# Designing a nanobody against DNA polymerase V

The target was DNA polymerase V from Acidobacteriaceae, possibly a single domain of it: METPLDLTEFLIENKAATFLMRVEGDSMKDAGIHDGDLLVVDRSAKPVNGSVVVVAVNGEYTVKRLRRGPDCVWLDPANPRYQPLRVSVGEDLHVFGVVKHAIHTMR

The starting nanobody, numbered sequentially like the target, was: EVQLVESGGGLVQAGGSLRLSCAASGSTSNVFEMGWYRQAPGKQRVVVASINIFGITKYSNSVKGRFTISRDNAKNTVYLQMNSLKPEDTAVYYCWLDYLLLGDYWGQGTQVTVSS

All structures and binding effects described here were predicted by computer rather than measured in a laboratory.

## Candidate 1: F32V

When F32V was tested, it came out behind the starting design in predicted binding and was dropped. The binder's Phe32, in CDR1, had rested against the target's Lys46 and Pro47. The valine variant could not be placed reliably, but its shorter side chain probably lacked the reach to cover that surface.

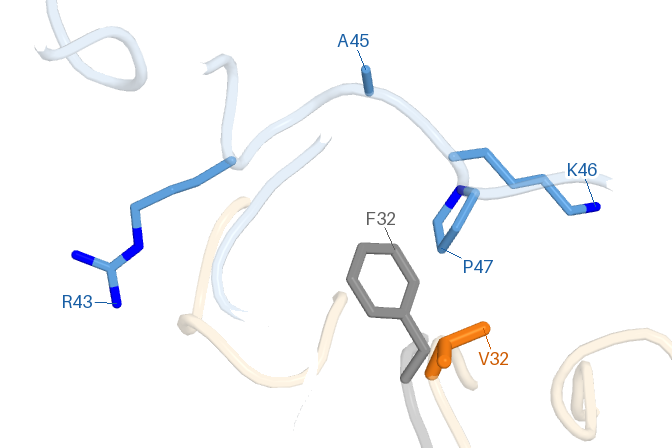
F32V near target Lys46 and Pro47, with the old side chain gray, the new one orange and target residues blue. Throughout, dashed lines are the polar contacts of just the one model drawn; the text counts only contacts that most of the models share.

## Candidate 2: N30S and D104E

Between N30S plus D104E and the current lead, the predicted advantage stayed with the lead. The binder's Asn30, in CDR1, had hydrogen-bonded to the backbone of target Glu91 and Leu93, while Asp104 in CDR3 only grazed target Lys46. Serine may have been too short for those bonds, though with paired replacements and an uncertain structure, the cause remained open.

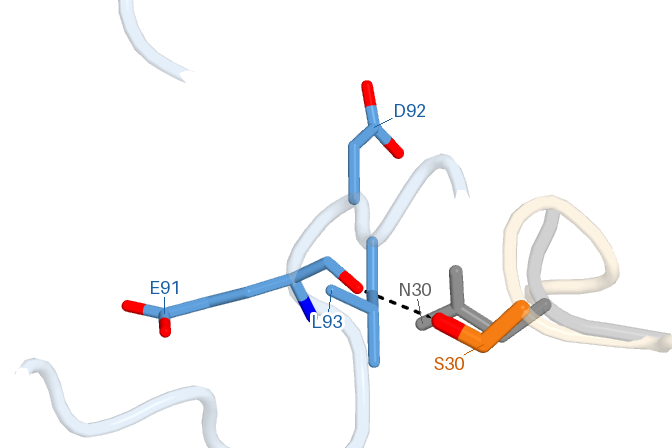
N30S beside target Glu91, Asp92 and Leu93.

## Candidate 3: N30R and I56Q

With N30R and I56Q, predicted binding suffered badly, and neither was kept. Arginine removed the binder's compact amide at position 30. Glutamine put a polar group in CDR2, where Ile56 had nestled against target Ala17, Arg43 and Ser44. Either could have spoiled the fit, and no dependable complex emerged.

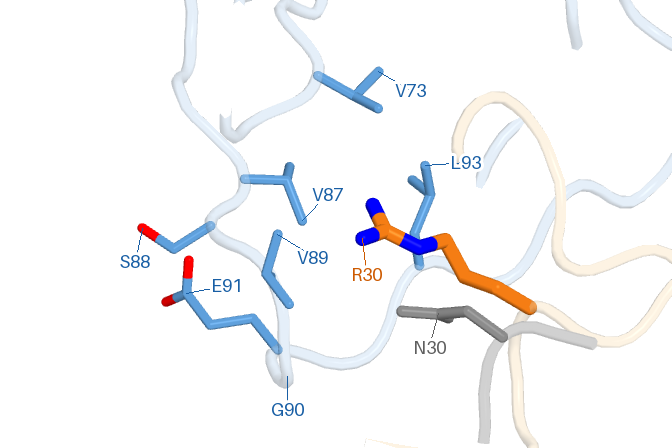
N30R with target Val73, Val89, Glu91 and Leu93.

## Candidate 4: D98I and L102W

For modelled binding, D98I with L102W was detrimental, so the lead stood. In the binder's CDR3, Asp98 had formed a salt bridge with target Lys46, and Leu102 had touched target Cys72, Val73 and Val89. Isoleucine gave up the charge and tryptophan added considerable bulk. The variant's position was too uncertain to show which mattered.

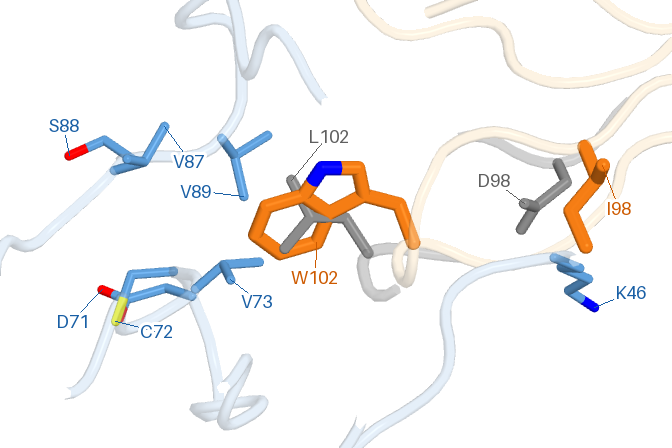
L102W and D98I with target Lys46, Cys72, Val73 and Val89.

## Candidate 5: L102I

Tested alone, L102I came out about level with the current lead in predicted binding and was not adopted. The binder's isoleucine still met target Val89 but lost leucine's contacts with Cys72 and Val73. That suggested those contacts added little, provided a modest hydrophobic side chain remained against Val89.

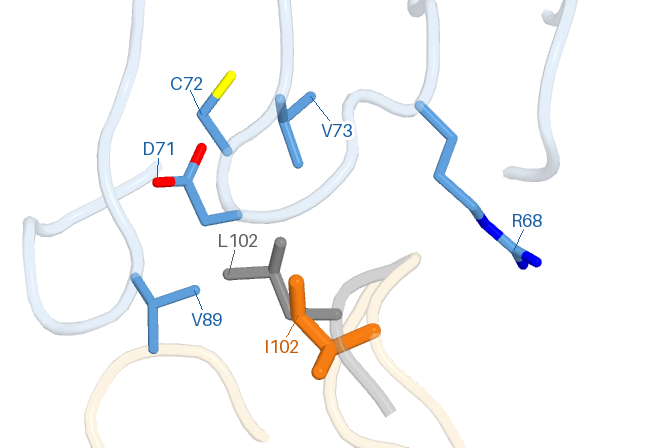
L102I near target Cys72, Val73 and Val89.

## Candidate 6: L100D

L100D versus the current lead gave the lead a large predicted advantage. The binder's Leu100, in CDR3, had sat among target Pro47, Leu93 and Val95. The variant had no trustworthy placement, but burying aspartate there would probably have stripped water from a charge without offering it a partner.

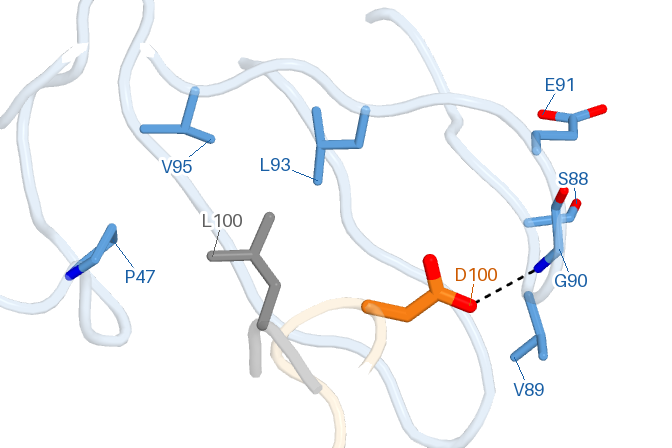
L100D among target Pro47, Leu93 and Val95.

## Candidate 7: S29R and L101I

With S29R and L101I, predicted binding improved, and this candidate became the current lead. The binder's Ser29, in CDR1, had only skimmed the target's acidic loop, whereas arginine reached Gly90 and formed a salt bridge with Asp92.

In CDR3, Ile101 preserved leucine's contacts with target Val48, Leu66 and Val73 and its backbone hydrogen bond to Arg68. It also leaned against Pro47 and Arg68, while binder Leu102 lost touch with target Cys72. Charge pairing and a closer fit were both plausible contributors.

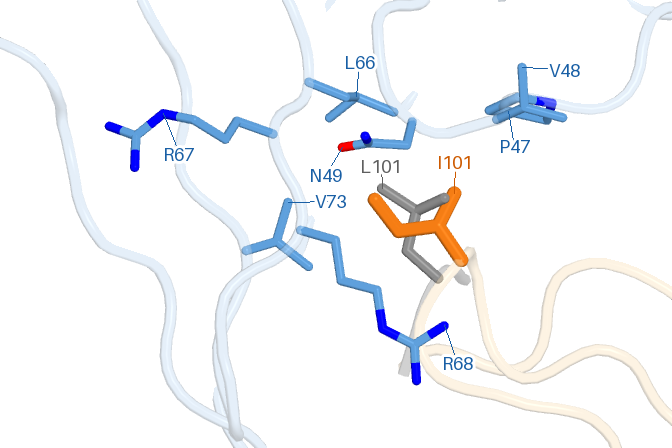
L101I with target Pro47, Val48, Leu66, Arg68 and Val73.

## Candidate 8: K58R and L100V

For predicted binding, K58R with L100V was strongly detrimental, and both were discarded. The binder's Lys58, in CDR2, had hydrogen-bonded to the backbone of target Ser44, and Leu100 had lain against target Pro47 and Leu93. Arginine might have disturbed that bond, or valine left a gap; no reliable structure was available to tell.

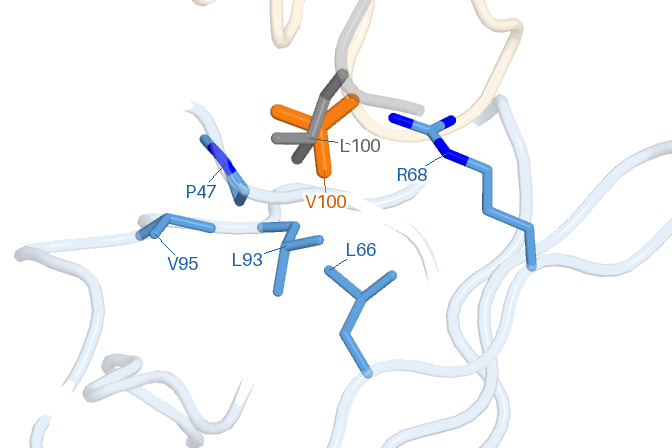
L100V near target Pro47, Leu93 and Val95.

## Candidate 9: D98L

When D98L was tested, it came out ahead in predicted binding and took over as the current lead. The binder gave up a salt bridge, yet Leu98 still lay against target Lys46, and binder Trp96 now joined it there.

Lysine carries a long hydrocarbon stem beneath its charge, and covering that stem was apparently worth more than the ion pair. In hindsight, lost charge alone was unlikely to explain candidate 4.

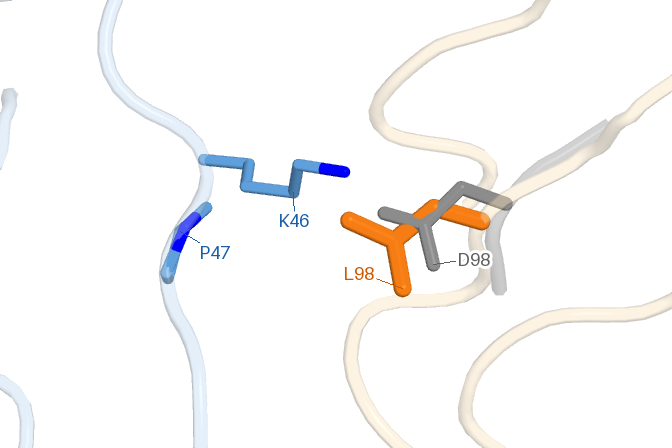
D98L beside target Lys46 and Pro47.

## Candidate 10: F54L

Between F54L and the current lead, predicted binding favored the lead by a wide margin. The binder's Phe54, in CDR2, had pressed against target Arg43 and Phe96. A flat aromatic ring can suit both arginine and another ring in ways leucine cannot. That was a plausible explanation, although the variant's contacts could not be established.

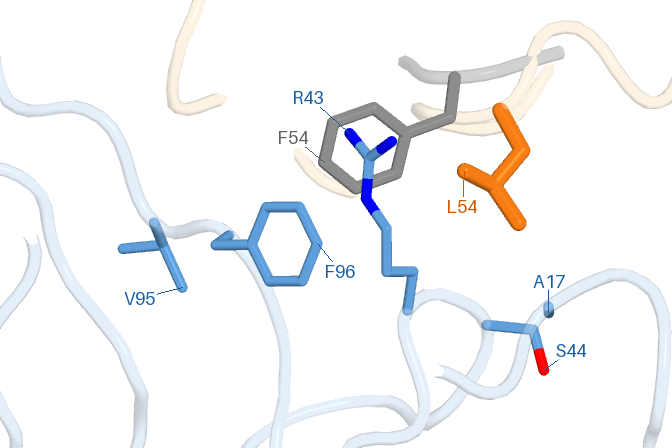
F54L near target Arg43 and Phe96.

## Candidate 11: N30L

With N30L, predicted binding fell sharply, and the lead was retained. Leucine resembles the binder's Asn30 in size but cannot make its side-chain hydrogen bonds to the backbone of target Glu91 and Leu93. Although the resulting complex was uncertain, this single replacement pointed to a need for the amide, consistent with the serine and arginine candidates.

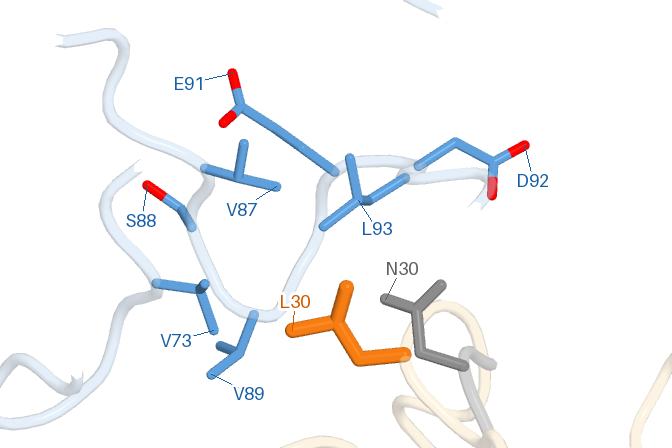
N30L beside target Glu91, Asp92 and Leu93.

## Candidate 12: L98K and G103N

For computed binding, L98K with G103N was highly detrimental, and neither went forward. Lysine brought a positive charge to the binder position facing target Lys46, inviting repulsion. Asparagine replaced CDR3's flexible Gly103, which had only brushed target Arg68, and may have strained the loop. Without a credible structure, both ideas remained conjecture.

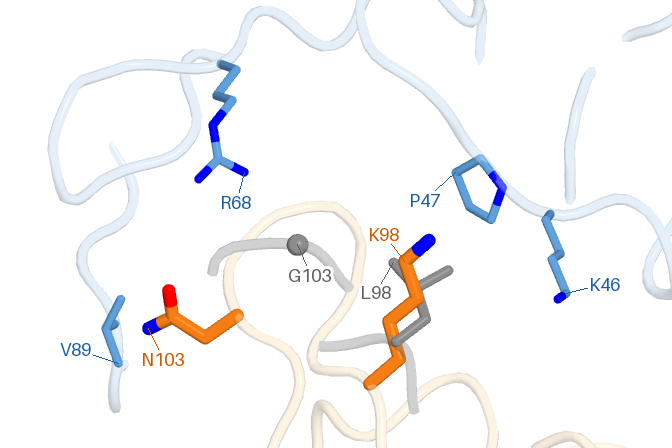
L98K and G103N with target Lys46, Pro47 and Arg68.

## Candidate 13: L100I

When L100I was tested, it finished far behind the current lead in predicted binding. The binder's isoleucine kept the backbone hydrogen bond to target Arg68 and the contacts with Leu93 and Val95, but lost Pro47. Isoleucine branches closer to the backbone than leucine, as does the valine tried earlier, so this site seemed to demand a particular shape as well as hydrophobicity.

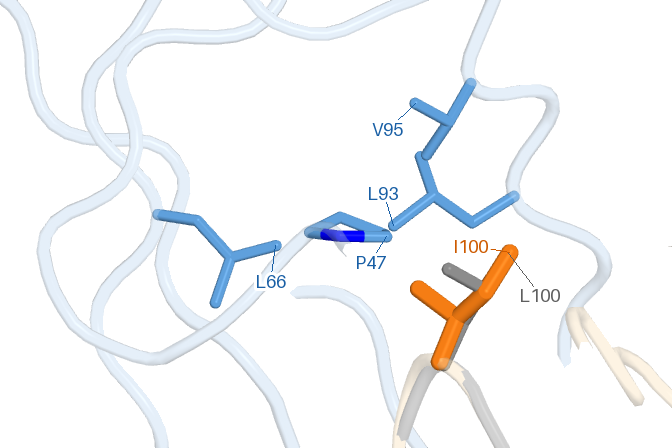
L100I among target Pro47, Leu66, Leu93 and Val95.

## Candidate 14: R29S and I101L

R29S plus I101L versus the current lead left the lead far ahead in predicted binding. These reversals of candidate 7 removed binder Arg29's salt bridge to target Asp92, along with Ile101, which by then was modelled against target Cys72, Val73, Val87, Val89 and Leu93. The variant could not be positioned with confidence. The result supported keeping the pair without separating their contributions.

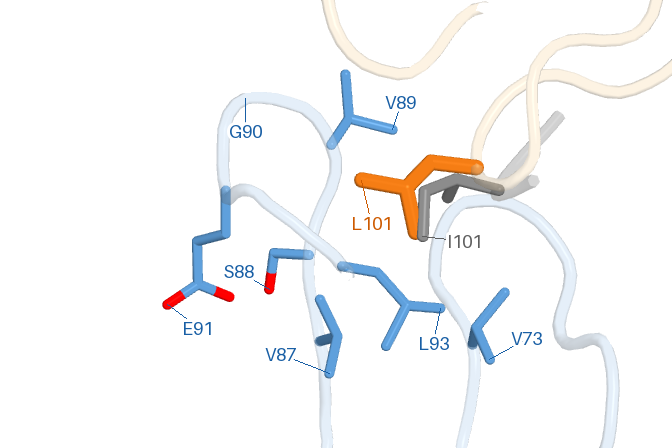
I101L near target Val73, Val87, Val89 and Leu93.

## Candidate 15: L98F and Y99H

With L98F and Y99H, predicted binding improved, making this candidate the current lead. The binder's Phe98 spanned target Lys46 and Pro47, where leucine had met only Lys46. His99, like the tyrosine before it, made only glancing contact with target Arg68.

Elsewhere, binder Phe32 gained target Ala45, and binder Arg29 lost target Gly90. The ring's broader coverage at position 98 was an appealing explanation, but neither replacement was tested alone.

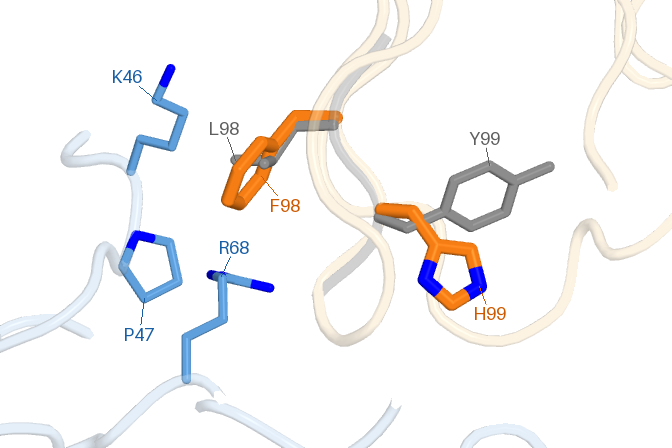
L98F and Y99H with target Lys46, Pro47 and Arg68.

## Candidate 16: R29Y and N52D

For predicted binding, R29Y with N52D was severely detrimental, and both were dropped. The binder's Tyr29 still touched target Asp92 but could not form the salt bridge. In CDR2, Asp52 lost asparagine's hydrogen bond to the backbone of target Arg43, perhaps because a carboxylate cannot donate one. Binder Phe32 and Trp96 also lost their contacts with target Ala45 and Lys46, respectively. Either replacement could have driven the decline.

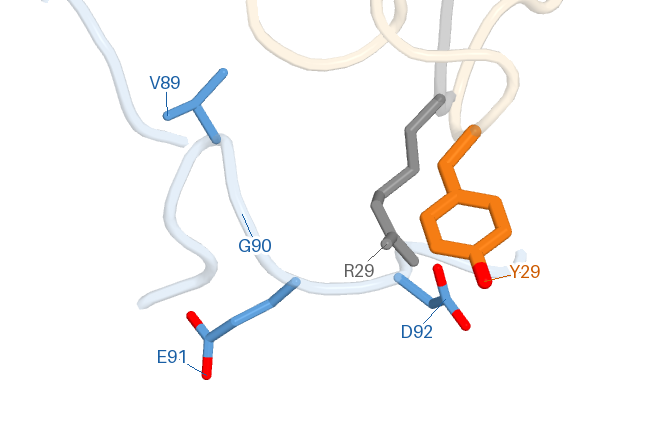
R29Y beside target Gly90, Glu91 and Asp92.

## The final design and what the target wants

Candidate 15 was the best overall, carrying S29R, D98F, Y99H and L101I. Its interface was modelled with confidence, and its predicted binding was far better than the starting design's.

Its sequence was: EVQLVESGGGLVQAGGSLRLSCAASGSTRNVFEMGWYRQAPGKQRVVVASINIFGITKYSNSVKGRFTISRDNAKNTVYLQMNSLKPEDTAVYYCWLFHLILGDYWGQGTQVTVSS

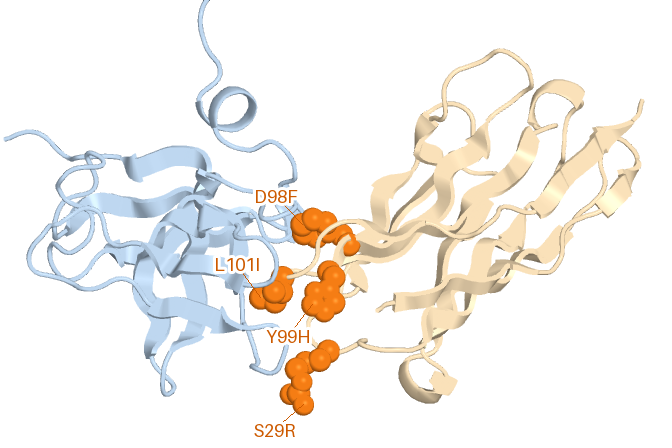
The final complex, with the target pale blue, the binder pale orange and side chains that differ from the start as orange spheres.

The predictions favored a hydrophobic CDR3. Binder Leu100 fitted among target Pro47, Leu93 and Val95, with Ile101 alongside and leucine or isoleucine at 102 against target Val89. Target Lys46 suited leucine or phenylalanine at binder position 98, while binder Asp104 supplied a salt bridge in the final model.

Around that core, they favored the binder's aromatic Phe32 near target Pro47 and Phe54 against target Arg43 and Phe96. Binder Asn30 offered an amide to the target backbone, and Arg29 a positive charge to target Asp92. Binder Asn52, Ile56 and Lys58 lined target Arg43 and Ser44, although they, like Arg29, were only tested in paired replacements.

The clearest things to avoid, by these predictions, were a charge or an early-branching side chain at binder position 100, loss of the amide at 30, and smaller aliphatic side chains in place of the rings at 32 and 54.